Scientist: The target is a SpoVT-AbrB domain-containing protein from Erythrobacteraceae.

Target sequence: MANHTITASSITVHGRGSLILPFKLRLENGDQIDISARPIFFEVDGVPIREQLLPDPADPLGLILTLERTQIITLGTAPCAFVFVDERRSQEDIYEVLWAGTINRSGYVGTPDEVAG

Starting minibinder: SDLEKLKKVFKDWSDEEIENFVKKTKSGKGRFIAIEFENGLVILSIFIDGKIRIVAANKKQLEDIYKIVN

Computed backbone of the complex, before any changes:
């Protein structure tokens, strides 16, 4: 059961659901590369979301993004820009964008006491 | 055909752009990554000619792309 919809350019979180996204990276030759130790971050412009992807217990080569409900409620219905960025070369001031688009919530967003203050 | 399959993934791309993608990827002058999600969705981030372009595909389309470019 999916609590979100993903397109090439967007992530929409439906209602009050948390967001849990396994993150696997394959190259053009089909090989899955080991990103499990890479410092990959998910950031959203204009809200307090910057989350490091953590090792995925189900995939030793991959990562998983988990956004808790307390983070999800900071999102509104209006789209905000997101990026997934690989920061392994950040000391060289190099930030490799892996995927970018917009993120928003749709549907039921709850009562005022469920909105982050 | 290969082009017909690729046009279903690269919907807003010209035939020339699609042919360039194939040529550059085969030669190693272009790269892409595939980000796989549950439910079979794939996001392709394509790095060719100093640009990033992002398209959506499914697992079957990704396998077709691998056959075409390898």
């Amino acid at each position: 059961m999916a609590n979100h919809t993903i397109t090439a350019s967007s992530i929409t979180v439906h209602g009050r659901g948390s967001l849990i996204l396994p993150f696997k990276l394959r190259l053009e030759n089909g090989d899955q590369i080991d990103i499990s130790a890479r410092p990959i971050f998910f950031e959203v412009d204009g809200v307090p979301i910057r989350e490091q992807l953590l090792p995925d217990p189900a995939d030793p080569l991959g990562l998983i993004l988990t956004l808790e409900r307390t983070q999800i409620i900071t999102l509104g219905t209006a789209p905000c820009a997101f990026v997934f960025v690989d920061e392994r070369r950040s000391q060289e001031d190099i930030y490799e964008v892996l995927w970018a688009g917009t993120i928003n919530r749709s549907g039921y967003v709850g009562t005022p006491d469920e909105v982050a203050g | 055909s290969d082009l017909e399959k690729l046009k279903k993934v690269f919907k807003d791309w010209s035939d020339e752009e699609i042919e360039n993608f194939v040529k550059k990827t085969k030669s190693g002058k272009g790269r892409f990554i595939a980000i796989e999600f549950e439910n079979g969705l794939v996001i392709l981030s394509i790095f060719i000619d100093g640009k990033i372009r992002i398209v959506a595909a499914n697992k079957k389309q990704l396998e077709d792309i691998y056959k075409i470019v390898n």

All structures and binding changes here are computed predictions, not measurements.

The first trial is A34L/F37N/E38R. In the binder's first strand, A34 makes a backbone hydrogen bond with target R26, and F37 rests against target I6, L21 and W99. Loop residue E38 grazes target P22. What does this do to the strength of the complex?

Colleague: It is predicted to weaken it greatly, and no reliable pose emerges. Losing the aromatic ring from a hydrophobic patch may contribute, but the changes aren't separated.

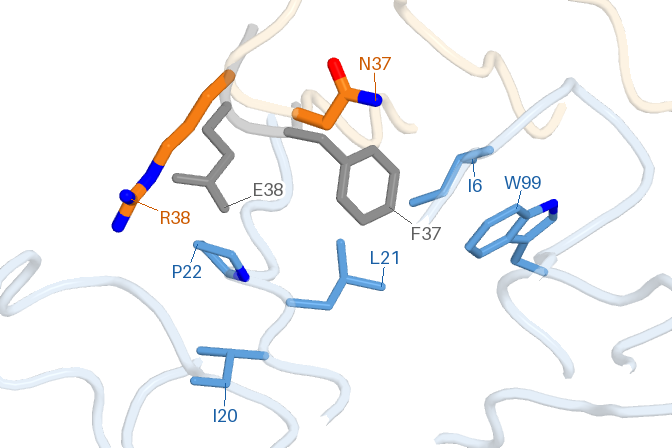
F37N and E38R near target I6, L21, P22 and W99, with old side chains gray, new ones orange and target residues blue. Here and below, any dashes link polar atoms that lie close in one sampled model; only those that persist from model to model count as bonds in the text.

Scientist: Binder E36, in the first strand, lies against target R26 and forms a salt bridge with it. Which direction does affinity move with E36Y?

Colleague: Sharply downward in the prediction, with the binder's placement uncertain. Tyrosine has no negative charge to offer the arginine, which suggests the salt bridge matters.

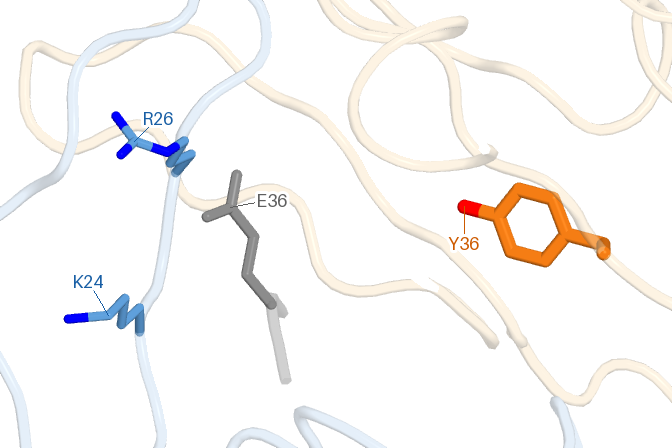
E36Y laid onto the earlier design's pose, beside target K24 and R26.

Scientist: R31Y/A34V/E36Q replaces both of those partners of target R26, plus first-strand R31, which brushes target E28. Is it worth synthesizing for tighter binding?

Colleague: No, it is expected to bind far worse. There is no trustworthy pose to inspect, though losing the charge at binder position 36 is again a suspect.

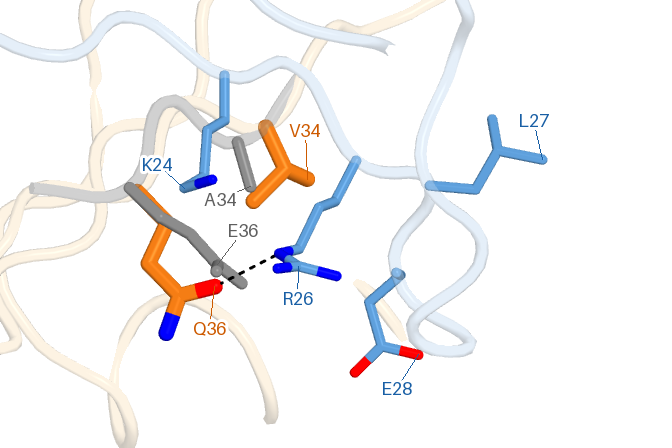
E36Q and A34V near target K24, R26, L27 and E28.

Scientist: F37K alone replaces the ring touching target I6, L21 and W99. Does binding survive intact?

Colleague: No, predicted binding weakens, and the pose is uncertain. A charged lysine probably suits that hydrophobic patch poorly. The starting design remains the baseline.

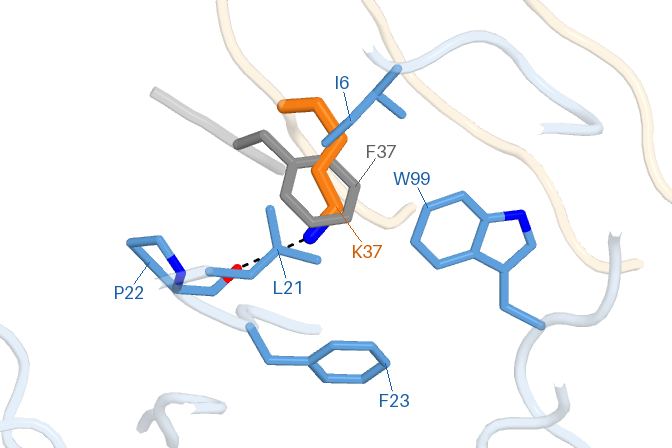
F37K beside target I6, L21, F23 and W99.

Scientist: Binder T25, in the second helix, touches target E28, while third-strand N58 has no consistent contact. True or false: T25I/N58T makes a weaker binder.

Colleague: False, it is predicted to be stronger and becomes the baseline. I25 still meets target E28, T58 gains no steady contact, and binder E36 now reaches target K24. Isoleucine may fit the glutamate's carbon chain better, but either change could be responsible.

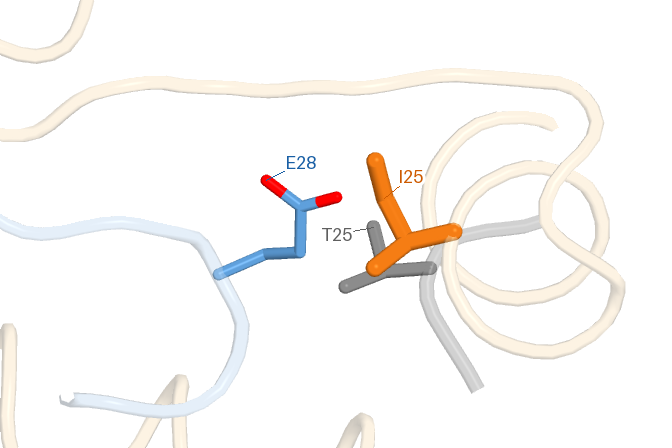
T25I beside target E28.

Scientist: Next is A34F/I35Q/I54M. A34 pairs with target R26, neighboring I35 contacts target F23, L25 and W99, and third-strand I54 contacts target A8, W99 and A100. What happens to the complex's strength?

Colleague: Its computed strength falls steeply, leaving no dependable pose. A polar glutamine among hydrophobic residues is one plausible cause, and crowding at position 34 is another.

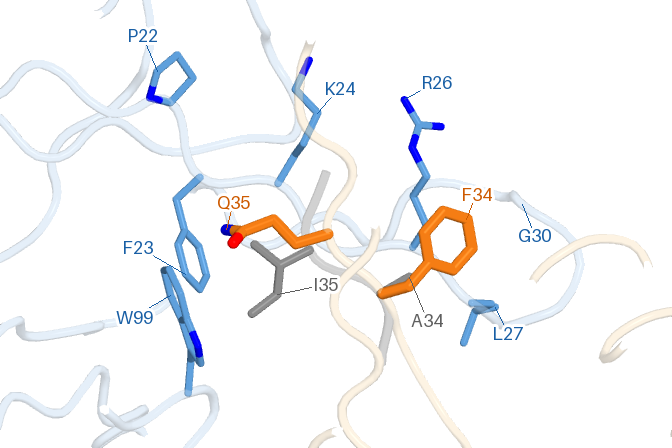
I35Q and A34F near target F23, R26, L27 and W99.

Scientist: I25V/A34L/A56G alters the contact with target E28, the backbone partner of target R26, and a third-strand alanine touching target A8. Which way does affinity go?

Colleague: Far downward, as modelled. V25 and G56 only skim their partners. L34 keeps the backbone bond and presses against target R26 and L27, but binder E36 loses its packing on target K24 and R26, and binder Y66 loses its hydrogen bond to target L27. The leucine may displace its neighbors, though the two smaller residues also give up contact.

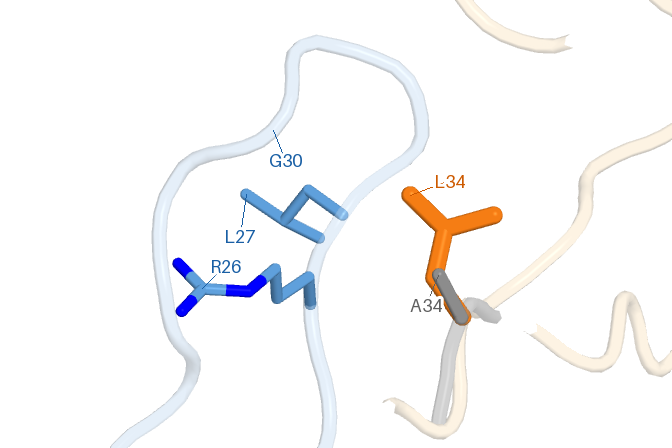
A34L beside target R26, L27 and G30.

Scientist: A34F/I35L/E38D changes the residues facing target R26, the target's F23, L25 and W99 patch, and target P22, respectively. Is it worth making for tighter binding?

Colleague: No, predicted binding is much worse. L35 keeps the same partners, while D38 loses touch with the target. F34 spreads across target R26, L27, E28 and G30, as binder I25 and F32 lose interactions with target E28 and binder I33 leaves target L98. Bulk at 34 is again a possible cause.

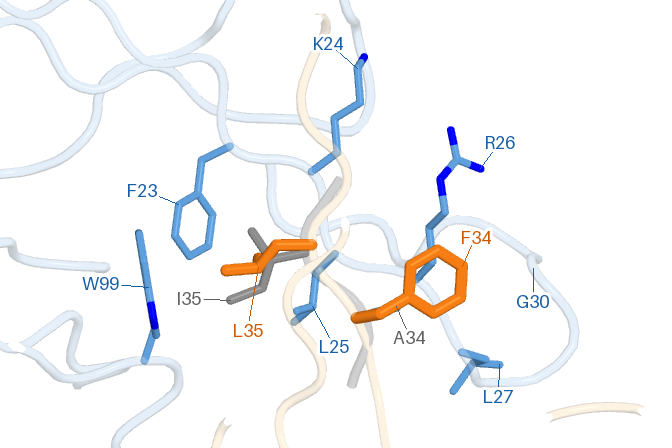
I35L and A34F near target F23, L25, R26, L27 and W99.

Scientist: A34Y alone replaces the alanine whose backbone bonds to target R26. Does binding come through intact?

Colleague: No, it is predicted to weaken severely. Y34 retains the bond and adds contacts with target R26, L27, E28 and G30. However, binder I25, I33 and I35 lose target E28, L98 and L25, respectively. I infer that a large side chain here gains its own contacts by disturbing the surrounding fit.

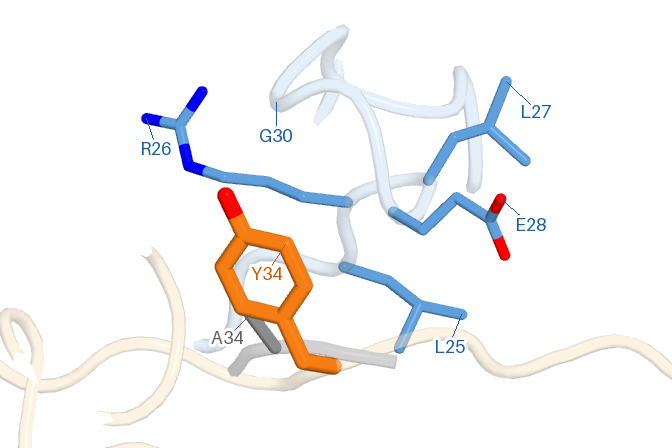
A34Y among target L25, R26, L27, E28 and G30.

Scientist: Binder Y66, in the third helix, hydrogen-bonds to the backbone of target L27 and lies along target E28, N29 and G30. True or false: Y66E weakens binding.

Colleague: False, modelled binding improves, making this the baseline. E66 only grazes target E28 and G30, but binder F32 gains a backbone-to-backbone bond with target E28, and binder F37 reaches target F23. Binder I33 trades target L25 for the target's own I33, and binder E36 loses its packing on target K24. The benefit may come from the first strand settling differently.

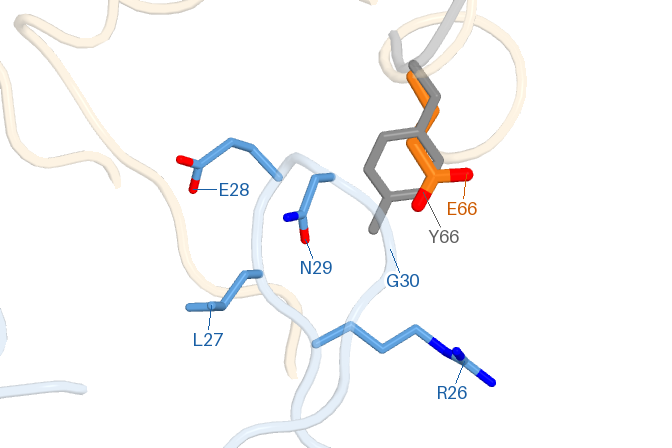
Y66E beside target L27, E28, N29 and G30.

Scientist: Binder E38 now rests on target P22, and A56 lightly touches target A8. What does E38Q/A56G do to the complex?

Colleague: It weakens it greatly in the prediction. Both new residues make only glancing contact, and the first strand's recent gains disappear while some earlier contacts return. Glycine may loosen the third strand, but I can't separate that from the lost charge at 38.

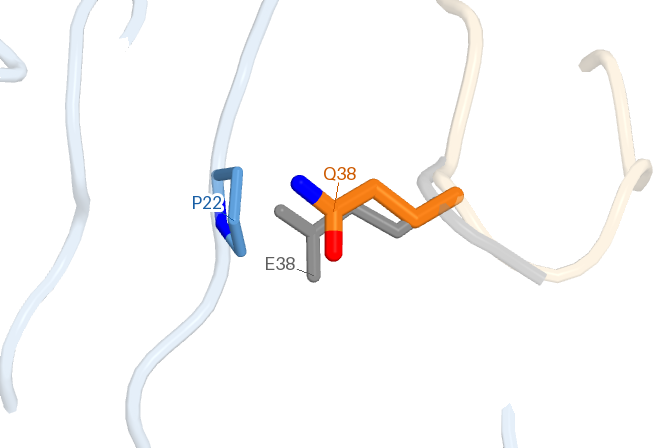
E38Q beside target P22.

Scientist: Binder S45, in the second strand, hydrogen-bonds to the backbone of target L98. Where does affinity move with S45L?

Colleague: Predicted affinity drops a long way. L45 touches target L98 and W99, but its side chain cannot hydrogen-bond. Binder F47 also loses target V97, and binder I54 loses target W99. This spot seems to need a small polar group.

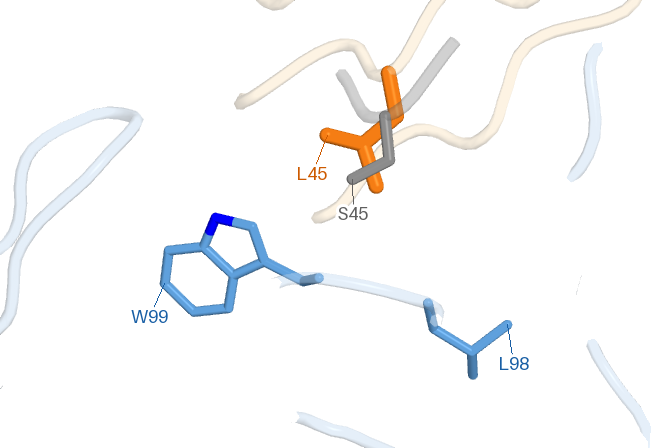
S45L beside target L98 and W99.

Scientist: K8E/S45L/F47I combines that change with ones at first-helix K8, which has no stable target contact, and second-strand F47, which touches target V97. Is it worth synthesizing for tighter binding?

Colleague: No, it is expected to bind much worse, and its placement is unresolved. S45L could account for that alone, so this says little about the other two.

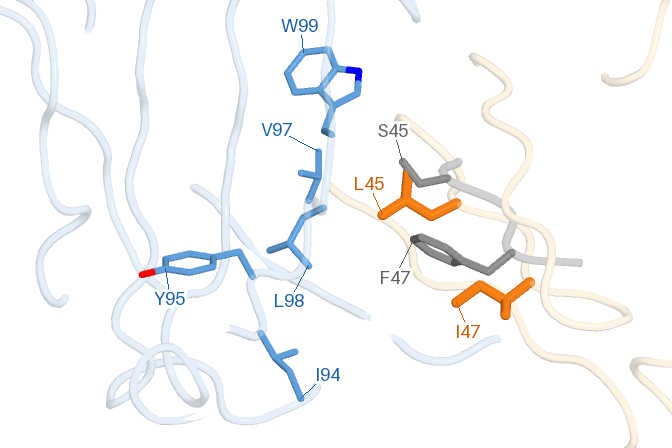
S45L and F47I near target Y95, V97, L98 and W99.

Scientist: Binder F32, in the first strand, holds target E28 through backbone hydrogen bonds and packing. Does binding survive F32T intact?

Colleague: No, computed binding is far weaker. T32 keeps a hydrogen bond to target E28 but loses the packing and the backbone pairing. A new salt bridge from binder R31 to target E96 doesn't compensate. The ring probably helps seat this end of the strand.

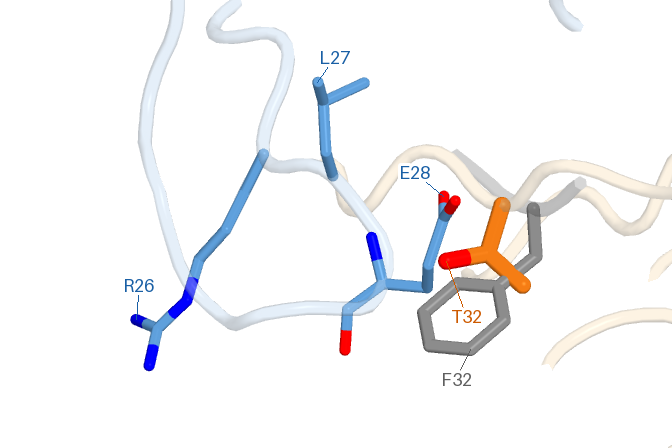
F32T beside target R26, L27 and E28.

Scientist: Binder A34 pairs with target R26, and F37 now contacts target I6, F23 and W99. True or false: A34V/F37L makes a weaker binder.

Colleague: True, it is predicted to be weaker. Both keep their partners, and V34 adds packing on target R26. Binder I25 loses target E28 and binder I54 loses target A8, among other shifts. Extra bulk at 34 or the missing ring at 37 could explain it.

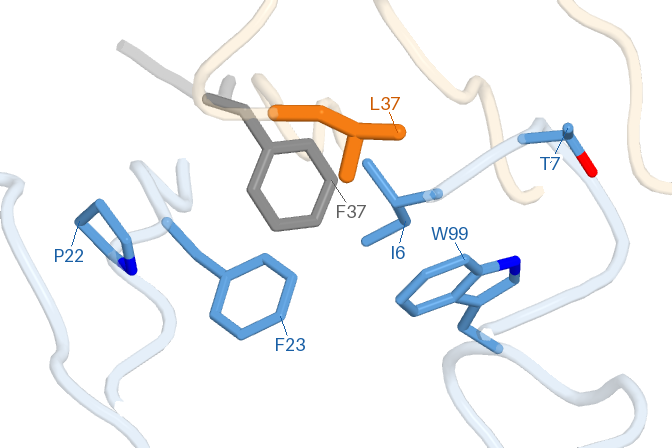
F37L near target I6, F23 and W99.

Scientist: In D2E/R53T/E66Y, first-helix D2 and third-strand R53 have no steady target contacts, and E66 skims target E28 and G30. What does this do to the complex's strength?

Colleague: It strengthens the modelled complex and becomes the baseline. E2 and T53 also lack steady contacts. Y66 regains its bond to target L27 and rests on target R26, E28 and G30, while binder E63 forms a salt bridge with target R26. Since removing this tyrosine helps in the earlier setting, its value may depend on context, or the other changes may supply the gain. The contacts don't settle it.

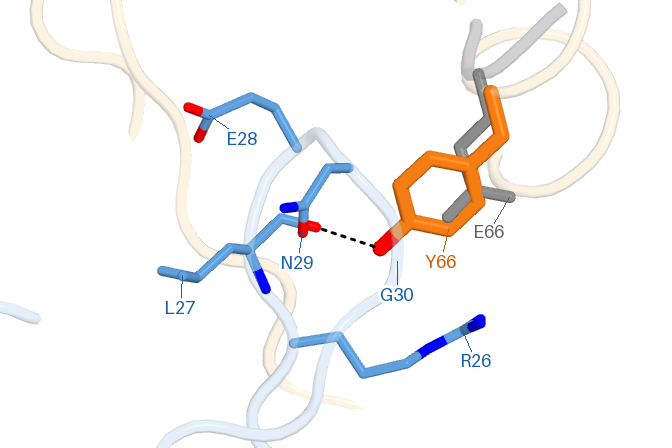
E66Y beside target R26, L27, E28 and G30.

Scientist: Binder F47 now touches target Y95, and third-strand I52 brushes target V97. Which direction does affinity move with F47Y/I52L?

Colleague: Predicted affinity stays about where it is, so the baseline stands. Both new residues contact target V97, and Y47 hydrogen-bonds to its backbone. Those gains may merely offset leaving target Y95.

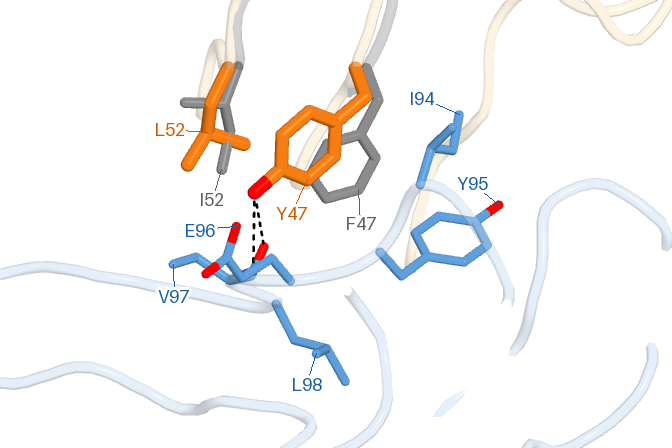
F47Y and I52L near target Y95, E96 and V97.

Scientist: Which design is best overall?

Colleague: The one carrying D2E/T25I/R53T/N58T, with tyrosine back at 66. It is predicted to bind far better than the start, with a confidently modelled interface.

Final sequence: SELEKLKKVFKDWSDEEIENFVKKIKSGKGRFIAIEFENGLVILSIFIDGKITIVAATKKQLEDIYKIVN

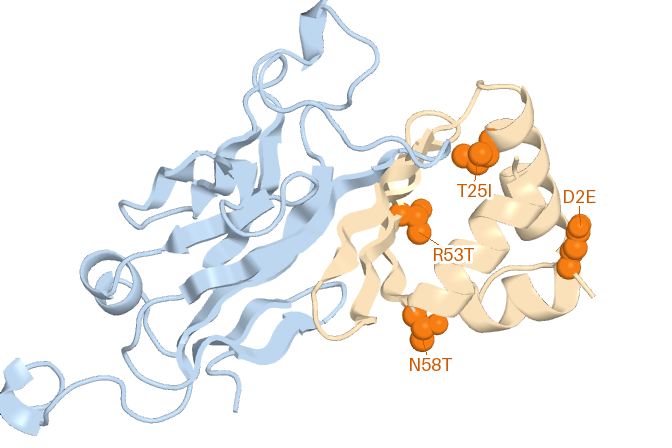
The whole final complex, with the target pale blue, the binder pale orange and side chains that differ from the start as orange spheres.

Scientist: What does this target want from a binder?

Colleague: The predictions favor a strand whose backbone at F32, A34 and E36 pairs with target E28, R26 and K24. They prefer a ring at 32, alanine at 34, and a negative charge at 36 facing target R26, which binder E63 also engages. Binder I35 and F37 cover the target's hydrophobic patch around F23 and W99, and binder I43 and I54 meet target A8 and W99. The small hydroxyl of binder S45 reaches the backbone of target L98. Isoleucine at 25 is plausible but never isolated, while 66 accepts tyrosine or glutamate, and 47 and 52 tolerate a conservative pair of changes.

The predictions argue against bulk at 34 or 45, a positive charge at 37, and removing the ring at 32 or the acid at 36. Glycine at 56 is suspect too, though it appears only in combinations. A new contact is of little use if it costs the neighboring residues theirs.